# Mutating a nanobody against DivK

The surface this nanobody covers on DivK, a bacterial response regulator involved in polar differentiation, runs across the edge of a β-sheet and onto neighbouring helices and loops. It is mixed terrain, with leucines and alanines lying among charged and polar side chains.

Target sequence: MAMPARILLVEHNPYNLELLSTLLEKEGYLTLGVTTLEAFDQALANAPIIHLALVDIDGFDRGIWLRCEALHARGIPLLVIAPGTSLAGRGESYRYGARGVLIKPLVTREVVTAIASLLEGSA

Starting nanobody: QVQLQESGGGLVQAGGSLRLSCAASGSTISSNHSGWYRQAPGKEREFVAAIIRSGRTNYADSVKGRFTISRDNAKNTVYLQMNSLKPEDTAVYYCAVLEATGPAPEYWGQGTQVTVSS

The predicted pose of the binder on its target:
Amino acid sequence: MAMPARILLVEHNPYNLELLSTLLEKEGYLTLGVTTLEAFDQALANAPIIHLALVDIDGFDRGIWLRCEALHARGIPLLVIAPGTSLAGRGESYRYGARGVLIKPLVTREVVTAIASLLEGSA
Amino acid sequence: QVQLQESGGGLVQAGGSLRLSCAASGSTISSNHSGWYRQAPGKEREFVAAIIRSGRTNYADSVKGRFTISRDNAKNTVYLQMNSLKPEDTAVYYCAVLEATGPAPEYWGQGTQVTVSS
């Protein structure tokens, strides 16, 4: 079995961050969670390897997109989680380099399948 | 300041066993992901075993059934039990702590040599 993938989880709500972390850890991923744009910036500066980022845009201001650009510039695959009412968030996600968009409410199988697909494609 | 200290390496005959320990300070093992990696001369560092925050374990195919990762949260220590050792297990073994929340860098120990002779 190859090295477990390291997934950056960006989620404003700490309770939701814990739920996502638990979900992905059950699948064998090594999660790294951040709840603020400042922590997001520091994770990018300090973590040597991130294989995929899962970014929930809900609860962040427009500065979230600058960080998504930084992920894209580093070649890190980006999945965006967006509220179901945000058609604009979907369009912005692809403009800033997202490789997929997941719409709330999240379905476990869809999250896991999307992550696995992108990690396979980056190889 | 996170520091990781590996111990338990050494010279052992093929078929033998060793137990590696990684004592951590400045980071709580039970709140983070931990793992063991190894690097043989002239080769890239490779994954051996991980124990994630929840306690779930993962192993490289080359060590499954022979190696067991565990932890003792009270001692803040991660272990690698290595059984049925083979010469191809010869490497420097590194402990790593991968913090689960930001702004978390990765931390690595200095490594401990394991040499398996025929």

Every structure and binding verdict here comes from computation, not measurement. Each design mutates the incumbent, the best nanobody so far. Numbering is sequential along each chain rather than by an antibody scheme, and CDR1, CDR2 and CDR3 are the nanobody's binding loops.

## Tyr59Val

What happens when a CDR2 tyrosine shrinks to valine?

Prediction: The effect is about neutral, and the starting nanobody remains the incumbent. Neither version can be placed reliably on DivK, so there are no contacts to compare.

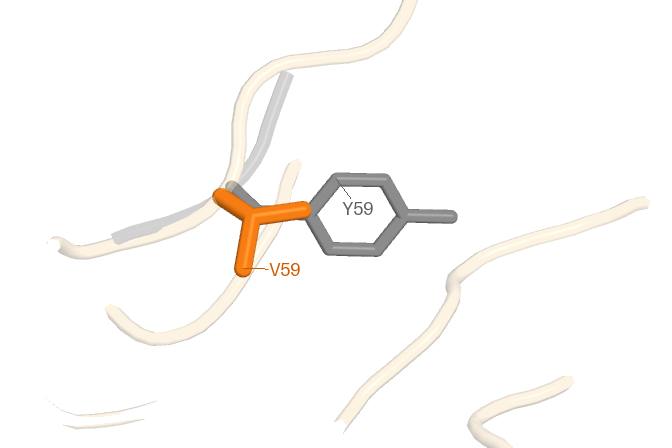
Tyr59Val, with the old side chain gray and the new one orange; target residues are blue in close-ups, but none is near enough here. The close-ups each come from a single predicted structure, whose polar contacts are dashed; only those that persist from model to model count as bonds in the text.

## Ala100Thr

Does threonine suit this CDR3 position?

Prediction: Binding is about as likely as before, by the model, so alanine stays. Threonine adds a hydroxyl and a branch near the backbone, but the pose remains uncertain.

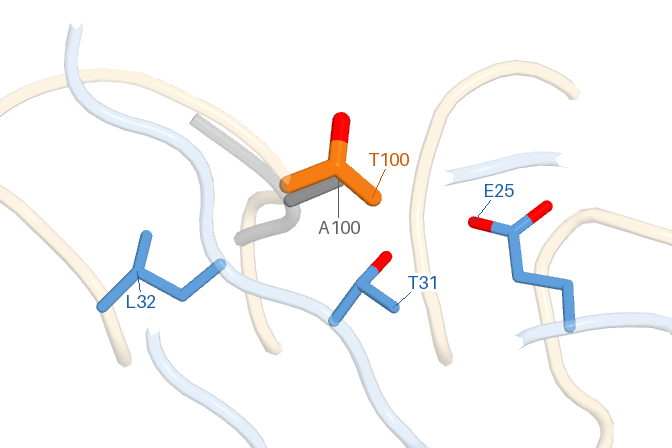
Ala100Thr, with target Glu25, Thr31 and Leu32.

## Ala100Leu

How does leucine fare in the same spot?

Prediction: The effect is negative, and the mutation is dropped. The position may tolerate a modest side chain better than a large one, though no dependable structure supports that inference.

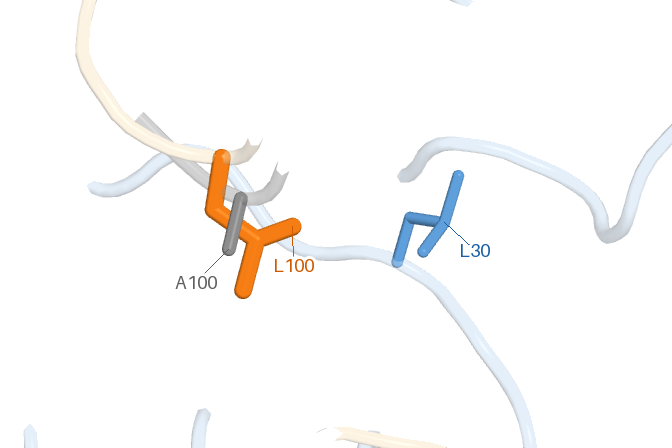
Ala100Leu, with the old binder laid onto the new pose and target Leu30 drawn.

## Gly102Phe

What if a CDR3 glycine gains an aromatic ring?

Prediction: This design is less likely to bind, by the model, so glycine stays. Phenylalanine adds bulk and restricts the backbone, but with the pose unresolved, neither can be blamed.

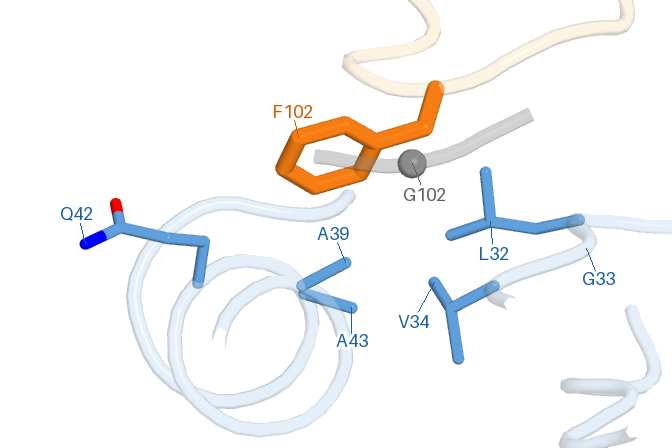
Gly102Phe, with target Leu32, Gly33, Val34, Ala39, Gln42 and Ala43.

## Leu98Arg

What does a positive charge do near the start of CDR3?

Prediction: The effect is negative, and leucine is retained. Burying a charge is generally costly, but the placement is too uncertain to say whether that happens here.

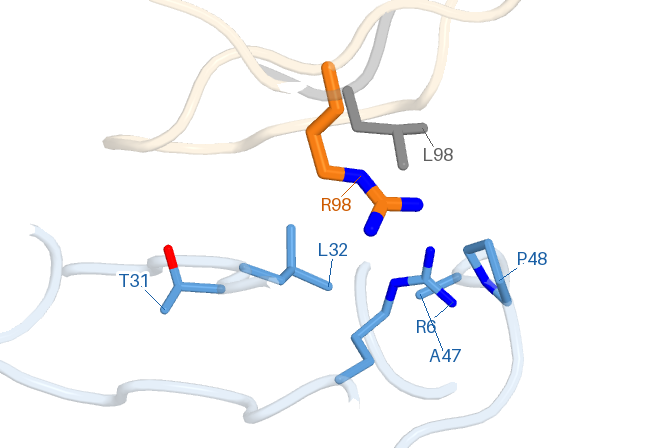
Leu98Arg, with the old binder overlaid on the new pose beside target Arg6, Thr31, Leu32, Ala47 and Pro48.

## Glu106Gly

What follows from removing an acidic side chain late in CDR3?

Prediction: The model makes binding less likely, so glutamate stays. The mutation deletes a charge and loosens the backbone, with no trustworthy contacts to show which matters.

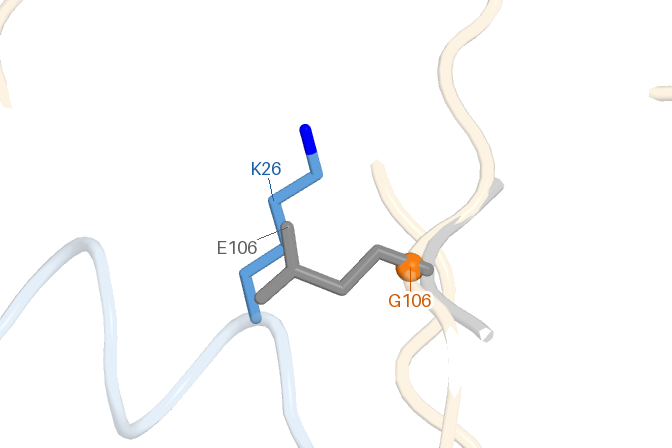
Glu106Gly, with the old binder overlaid on the new pose near target Lys26.

## Arg53Leu

How does leucine compare with arginine in CDR2?

Prediction: The effect is negative, leaving the starting nanobody in place. Leucine cannot form salt bridges, although neither version settles into a pose that would test this explanation.

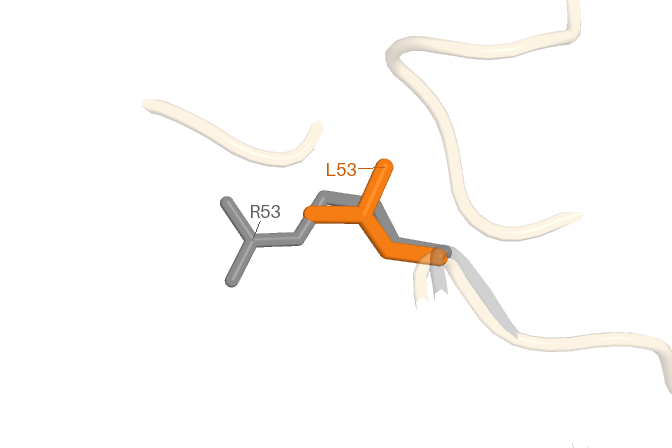
Arg53Leu, with the old binder laid onto the new pose and no target residue close enough to draw.

## Ser54Asn

What happens when the neighbouring serine becomes asparagine?

Prediction: The effect is positive, and this design becomes the incumbent. The complex now has a credible pose, in which binder Asn54 hydrogen-bonds to the backbone of target Glu25. Its amide reaches farther than serine's hydroxyl, which may help locate CDR2 against this helix.

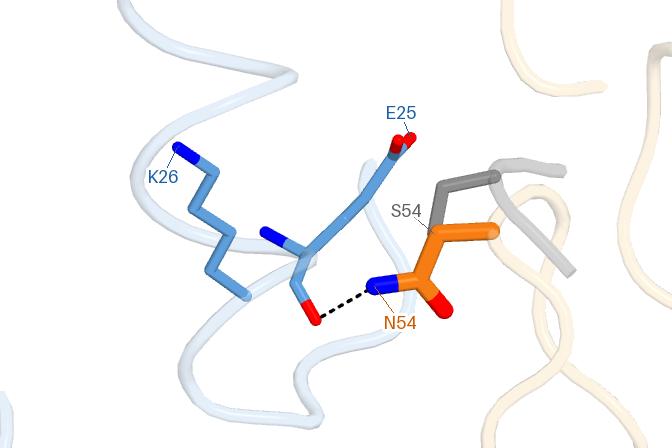
Ser54Asn, with target Glu25 and Lys26.

## Pro105Gly

How does CDR3 respond to swapping rigid proline for flexible glycine?

Prediction: Binding becomes more likely, by the model, and Gly105 is carried forward. Both residues only graze target Asn46, so the explanation probably lies elsewhere. Binder Leu98 now rests against target Arg6 and Leu32, and binder Ala50 meets target Pro4, while the backbone of binder Glu99 loses a hydrogen bond to Arg6. A freer loop may let the nanobody seat more closely.

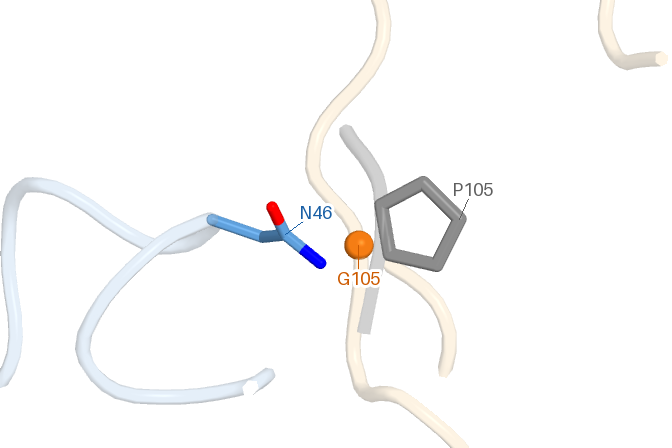
Pro105Gly, with target Asn46.

## Ile52Arg

What does arginine do in place of a CDR2 isoleucine?

Prediction: The effect is strongly negative, and Ile52 stays. Isoleucine nestles against target Glu25, Gly28 and Leu30, whereas the arginine design has no reliable pose. Despite the nearby glutamate, this spot seems to need compact hydrophobic packing.

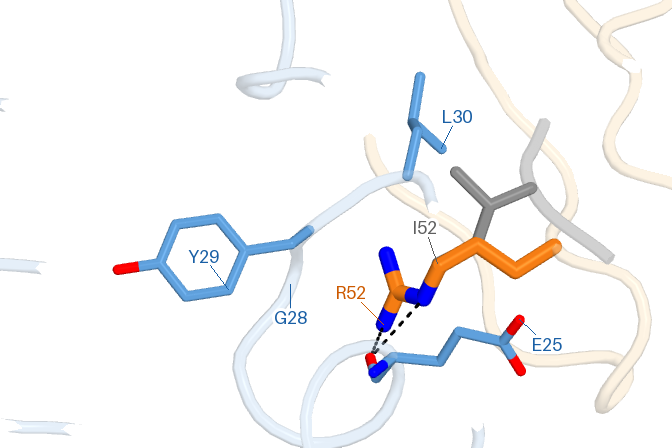
Ile52Arg, with target Glu25, Gly28, Tyr29 and Leu30.

## Gly102Arg

How does arginine fare at this CDR3 glycine?

Prediction: By the model, this design is less likely to bind, and it is set aside. Glycine makes a backbone-to-backbone hydrogen bond with target Gly33, while arginine merely brushes target Leu32. Binder Leu98 also loses its packing against Leu32, and binder Ala104 against target Ala43. Together with the phenylalanine result, this suggests little room for bulk.

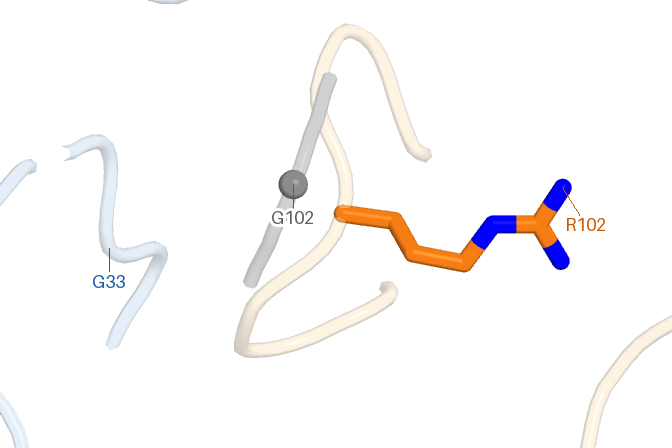
Gly102Arg, with target Gly33.

## Thr101Tyr

What changes with an aromatic side chain one position earlier?

Prediction: The effect is positive, so Tyr101 enters the incumbent. Threonine hardly reaches target Gly33, but tyrosine lies against target Leu17 on the helix, and binder Ala104 gains contact with target Leu32. Covering more hydrophobic surface plausibly explains the gain.

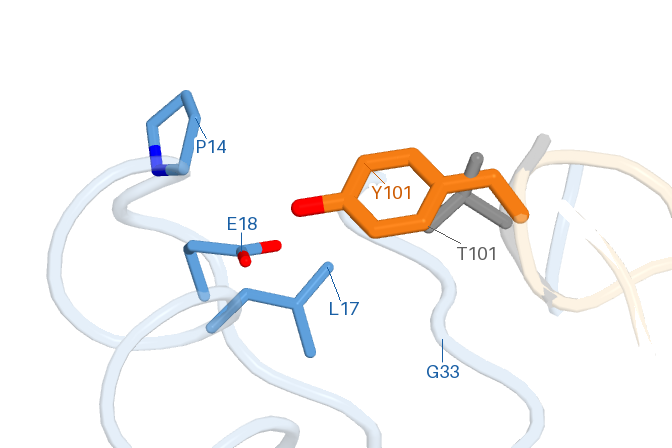
Thr101Tyr, with target Pro14, Leu17, Glu18 and Gly33.

## Tyr101Arg

What if that tyrosine becomes arginine?

Prediction: Binding is more likely still, by the model, and Arg101 takes over. It keeps the contact with target Leu17 and adds packing against Gly33, a salt bridge to Glu18 and a hydrogen bond to Ser21. The backbone of binder Pro103 also gains a hydrogen bond to target Asn46. Arginine appears to suit this mixed patch by combining a hydrocarbon stem with a charged tip.

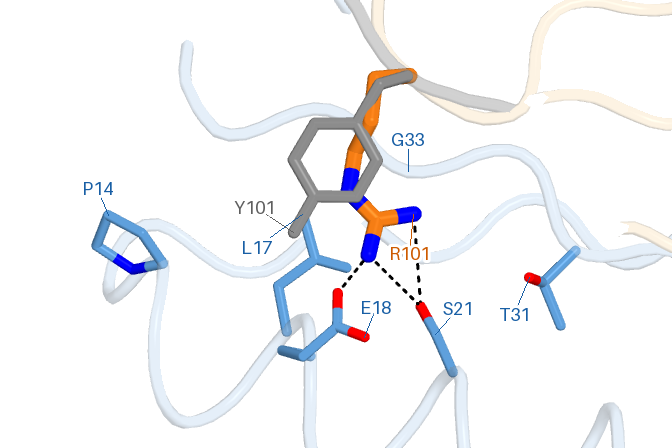
Tyr101Arg, with target Pro14, Leu17, Glu18, Ser21, Thr31 and Gly33.

## Pro103Ser

How does serine compare with proline in the middle of CDR3?

Prediction: The effect is positive, and Ser103 is adopted. It preserves packing against target Gln42 and the hydrogen bond to Asn46, but loses proline's backbone bond with Ala43. Binder Arg101 and Gly102 give up their interactions with target Gly33, while binder Leu98 gains target Leu30. Given those losses, the contacts do not readily explain the improvement.

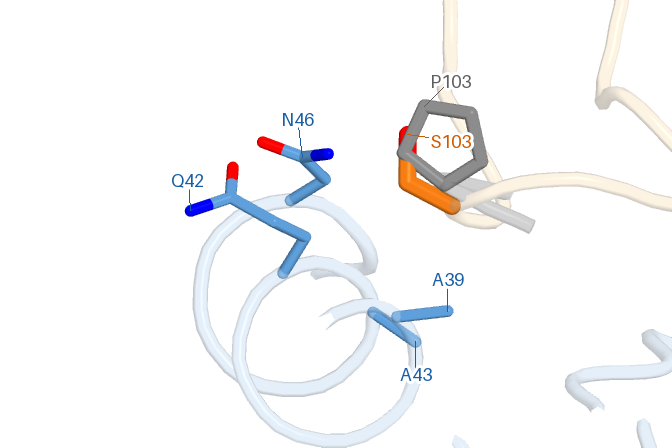
Pro103Ser, with target Ala39, Gln42, Ala43 and Asn46.

## Arg53Ala

What happens when this CDR2 arginine is trimmed to alanine?

Prediction: The model rates binding far less likely, so Arg53 stays. Arginine forms salt bridges with target Glu18 and Glu25 and lies along the latter, which alanine scarcely reaches. Renewed contact between binder Arg101 and target Gly33 does not compensate. Since leucine also fares worse here, charge pairing is probably what matters.

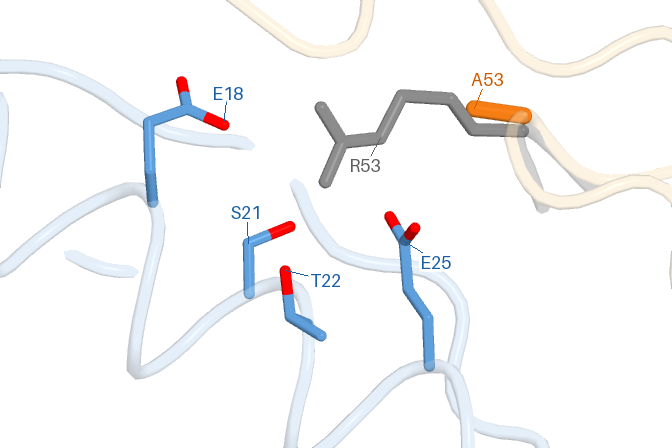
Arg53Ala, with target Glu18, Ser21, Thr22 and Glu25.

## Glu106Tyr

What comes of exchanging this CDR3 glutamate for tyrosine?

Prediction: The effect is negative, and the incumbent stands. The salt bridge to target Arg6 becomes a hydrogen bond, while the ring leans on target Pro48 and binder Arg101 regains target Gly33. Both glycine and tyrosine lose to glutamate, suggesting that its negative charge is the valuable feature.

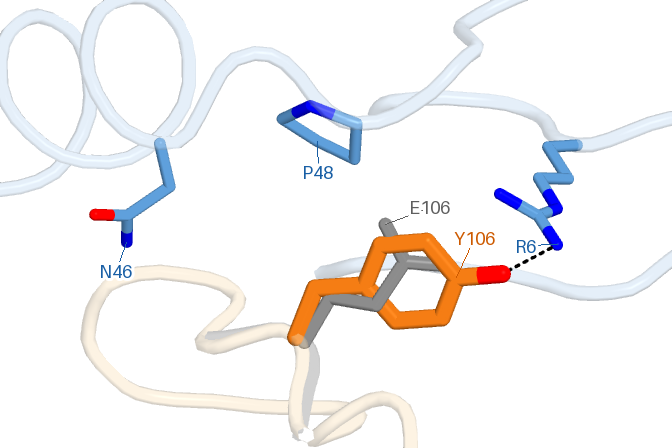
Glu106Tyr, with target Arg6, Asn46 and Pro48.

## Asn58Gly/Leu98Phe/Ser103Asp

What do one CDR2 mutation and two CDR3 mutations do together?

Prediction: Their combined effect is positive, and all three are kept. Binder Asn58 sits against target Pro4, whereas Gly58 only skims target Ala2, and binder Ile52 picks up contact with Pro4. Phe98 retains leucine's packing against target Arg6 and Leu30, but not Leu32. Asp103, like serine, contacts target Gln42 and hydrogen-bonds through its backbone to Asn46. Repacking may contribute, but no single mutation can be credited.

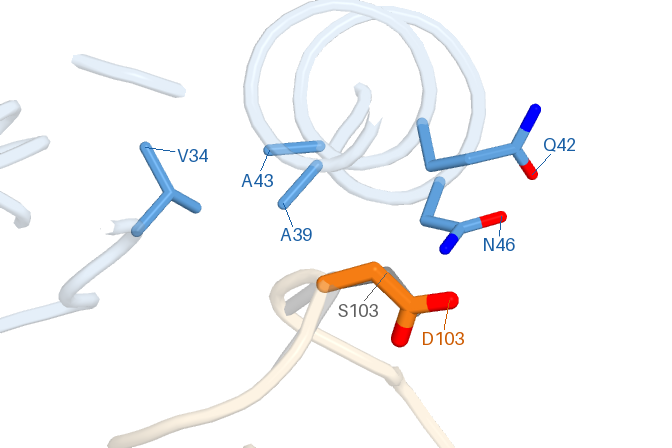
Ser103Asp, with target Val34, Ala39, Gln42, Ala43 and Asn46.

## The resulting nanobody

The best design overall carries Ser54Asn/Asn58Gly/Leu98Phe/Thr101Arg/Pro103Asp/Pro105Gly. By the model, it is far more likely to bind than the starting nanobody, and its interface is predicted with confidence.

Final sequence: QVQLQESGGGLVQAGGSLRLSCAASGSTISSNHSGWYRQAPGKEREFVAAIIRNGRTGYADSVKGRFTISRDNAKNTVYLQMNSLKPEDTAVYYCAVFEARGDAGEYWGQGTQVTVSS

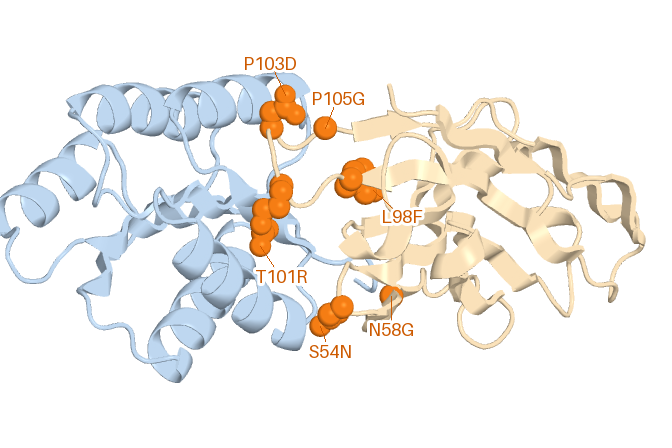
The whole final complex, with DivK pale blue, the nanobody pale orange and side chains that differ from the start as orange spheres.

## What DivK wants from a binder

The predictions favor well-placed complementary charges: arginines at binder positions 53 and 101 facing the target helix bearing Glu18 and Glu25, and glutamate at binder position 106 facing target Arg6. They also favor hydrophobic side chains around target Leu30, supplied by binder Ile52 and a leucine or phenylalanine at position 98.

Target backbone provides further anchors in the modelled complex. Binder Asn54 hydrogen-bonds to it at Glu25, as do binder Arg56 at Lys26, His33 at Thr31 and Ala100 at Gly33. The nanobody framework joins in, with Tyr37 bonding to target Arg6 and Phe47 covering target Met3 and Pro4, although no mutation tests these two.

In CDR3, the predictions prefer glycine at 105 and a small polar residue at 103 over the original prolines. They argue against bulky residues at binder positions 100 and 102, arginine at the packing positions 52 and 98, and removing the charge from 53 or 106.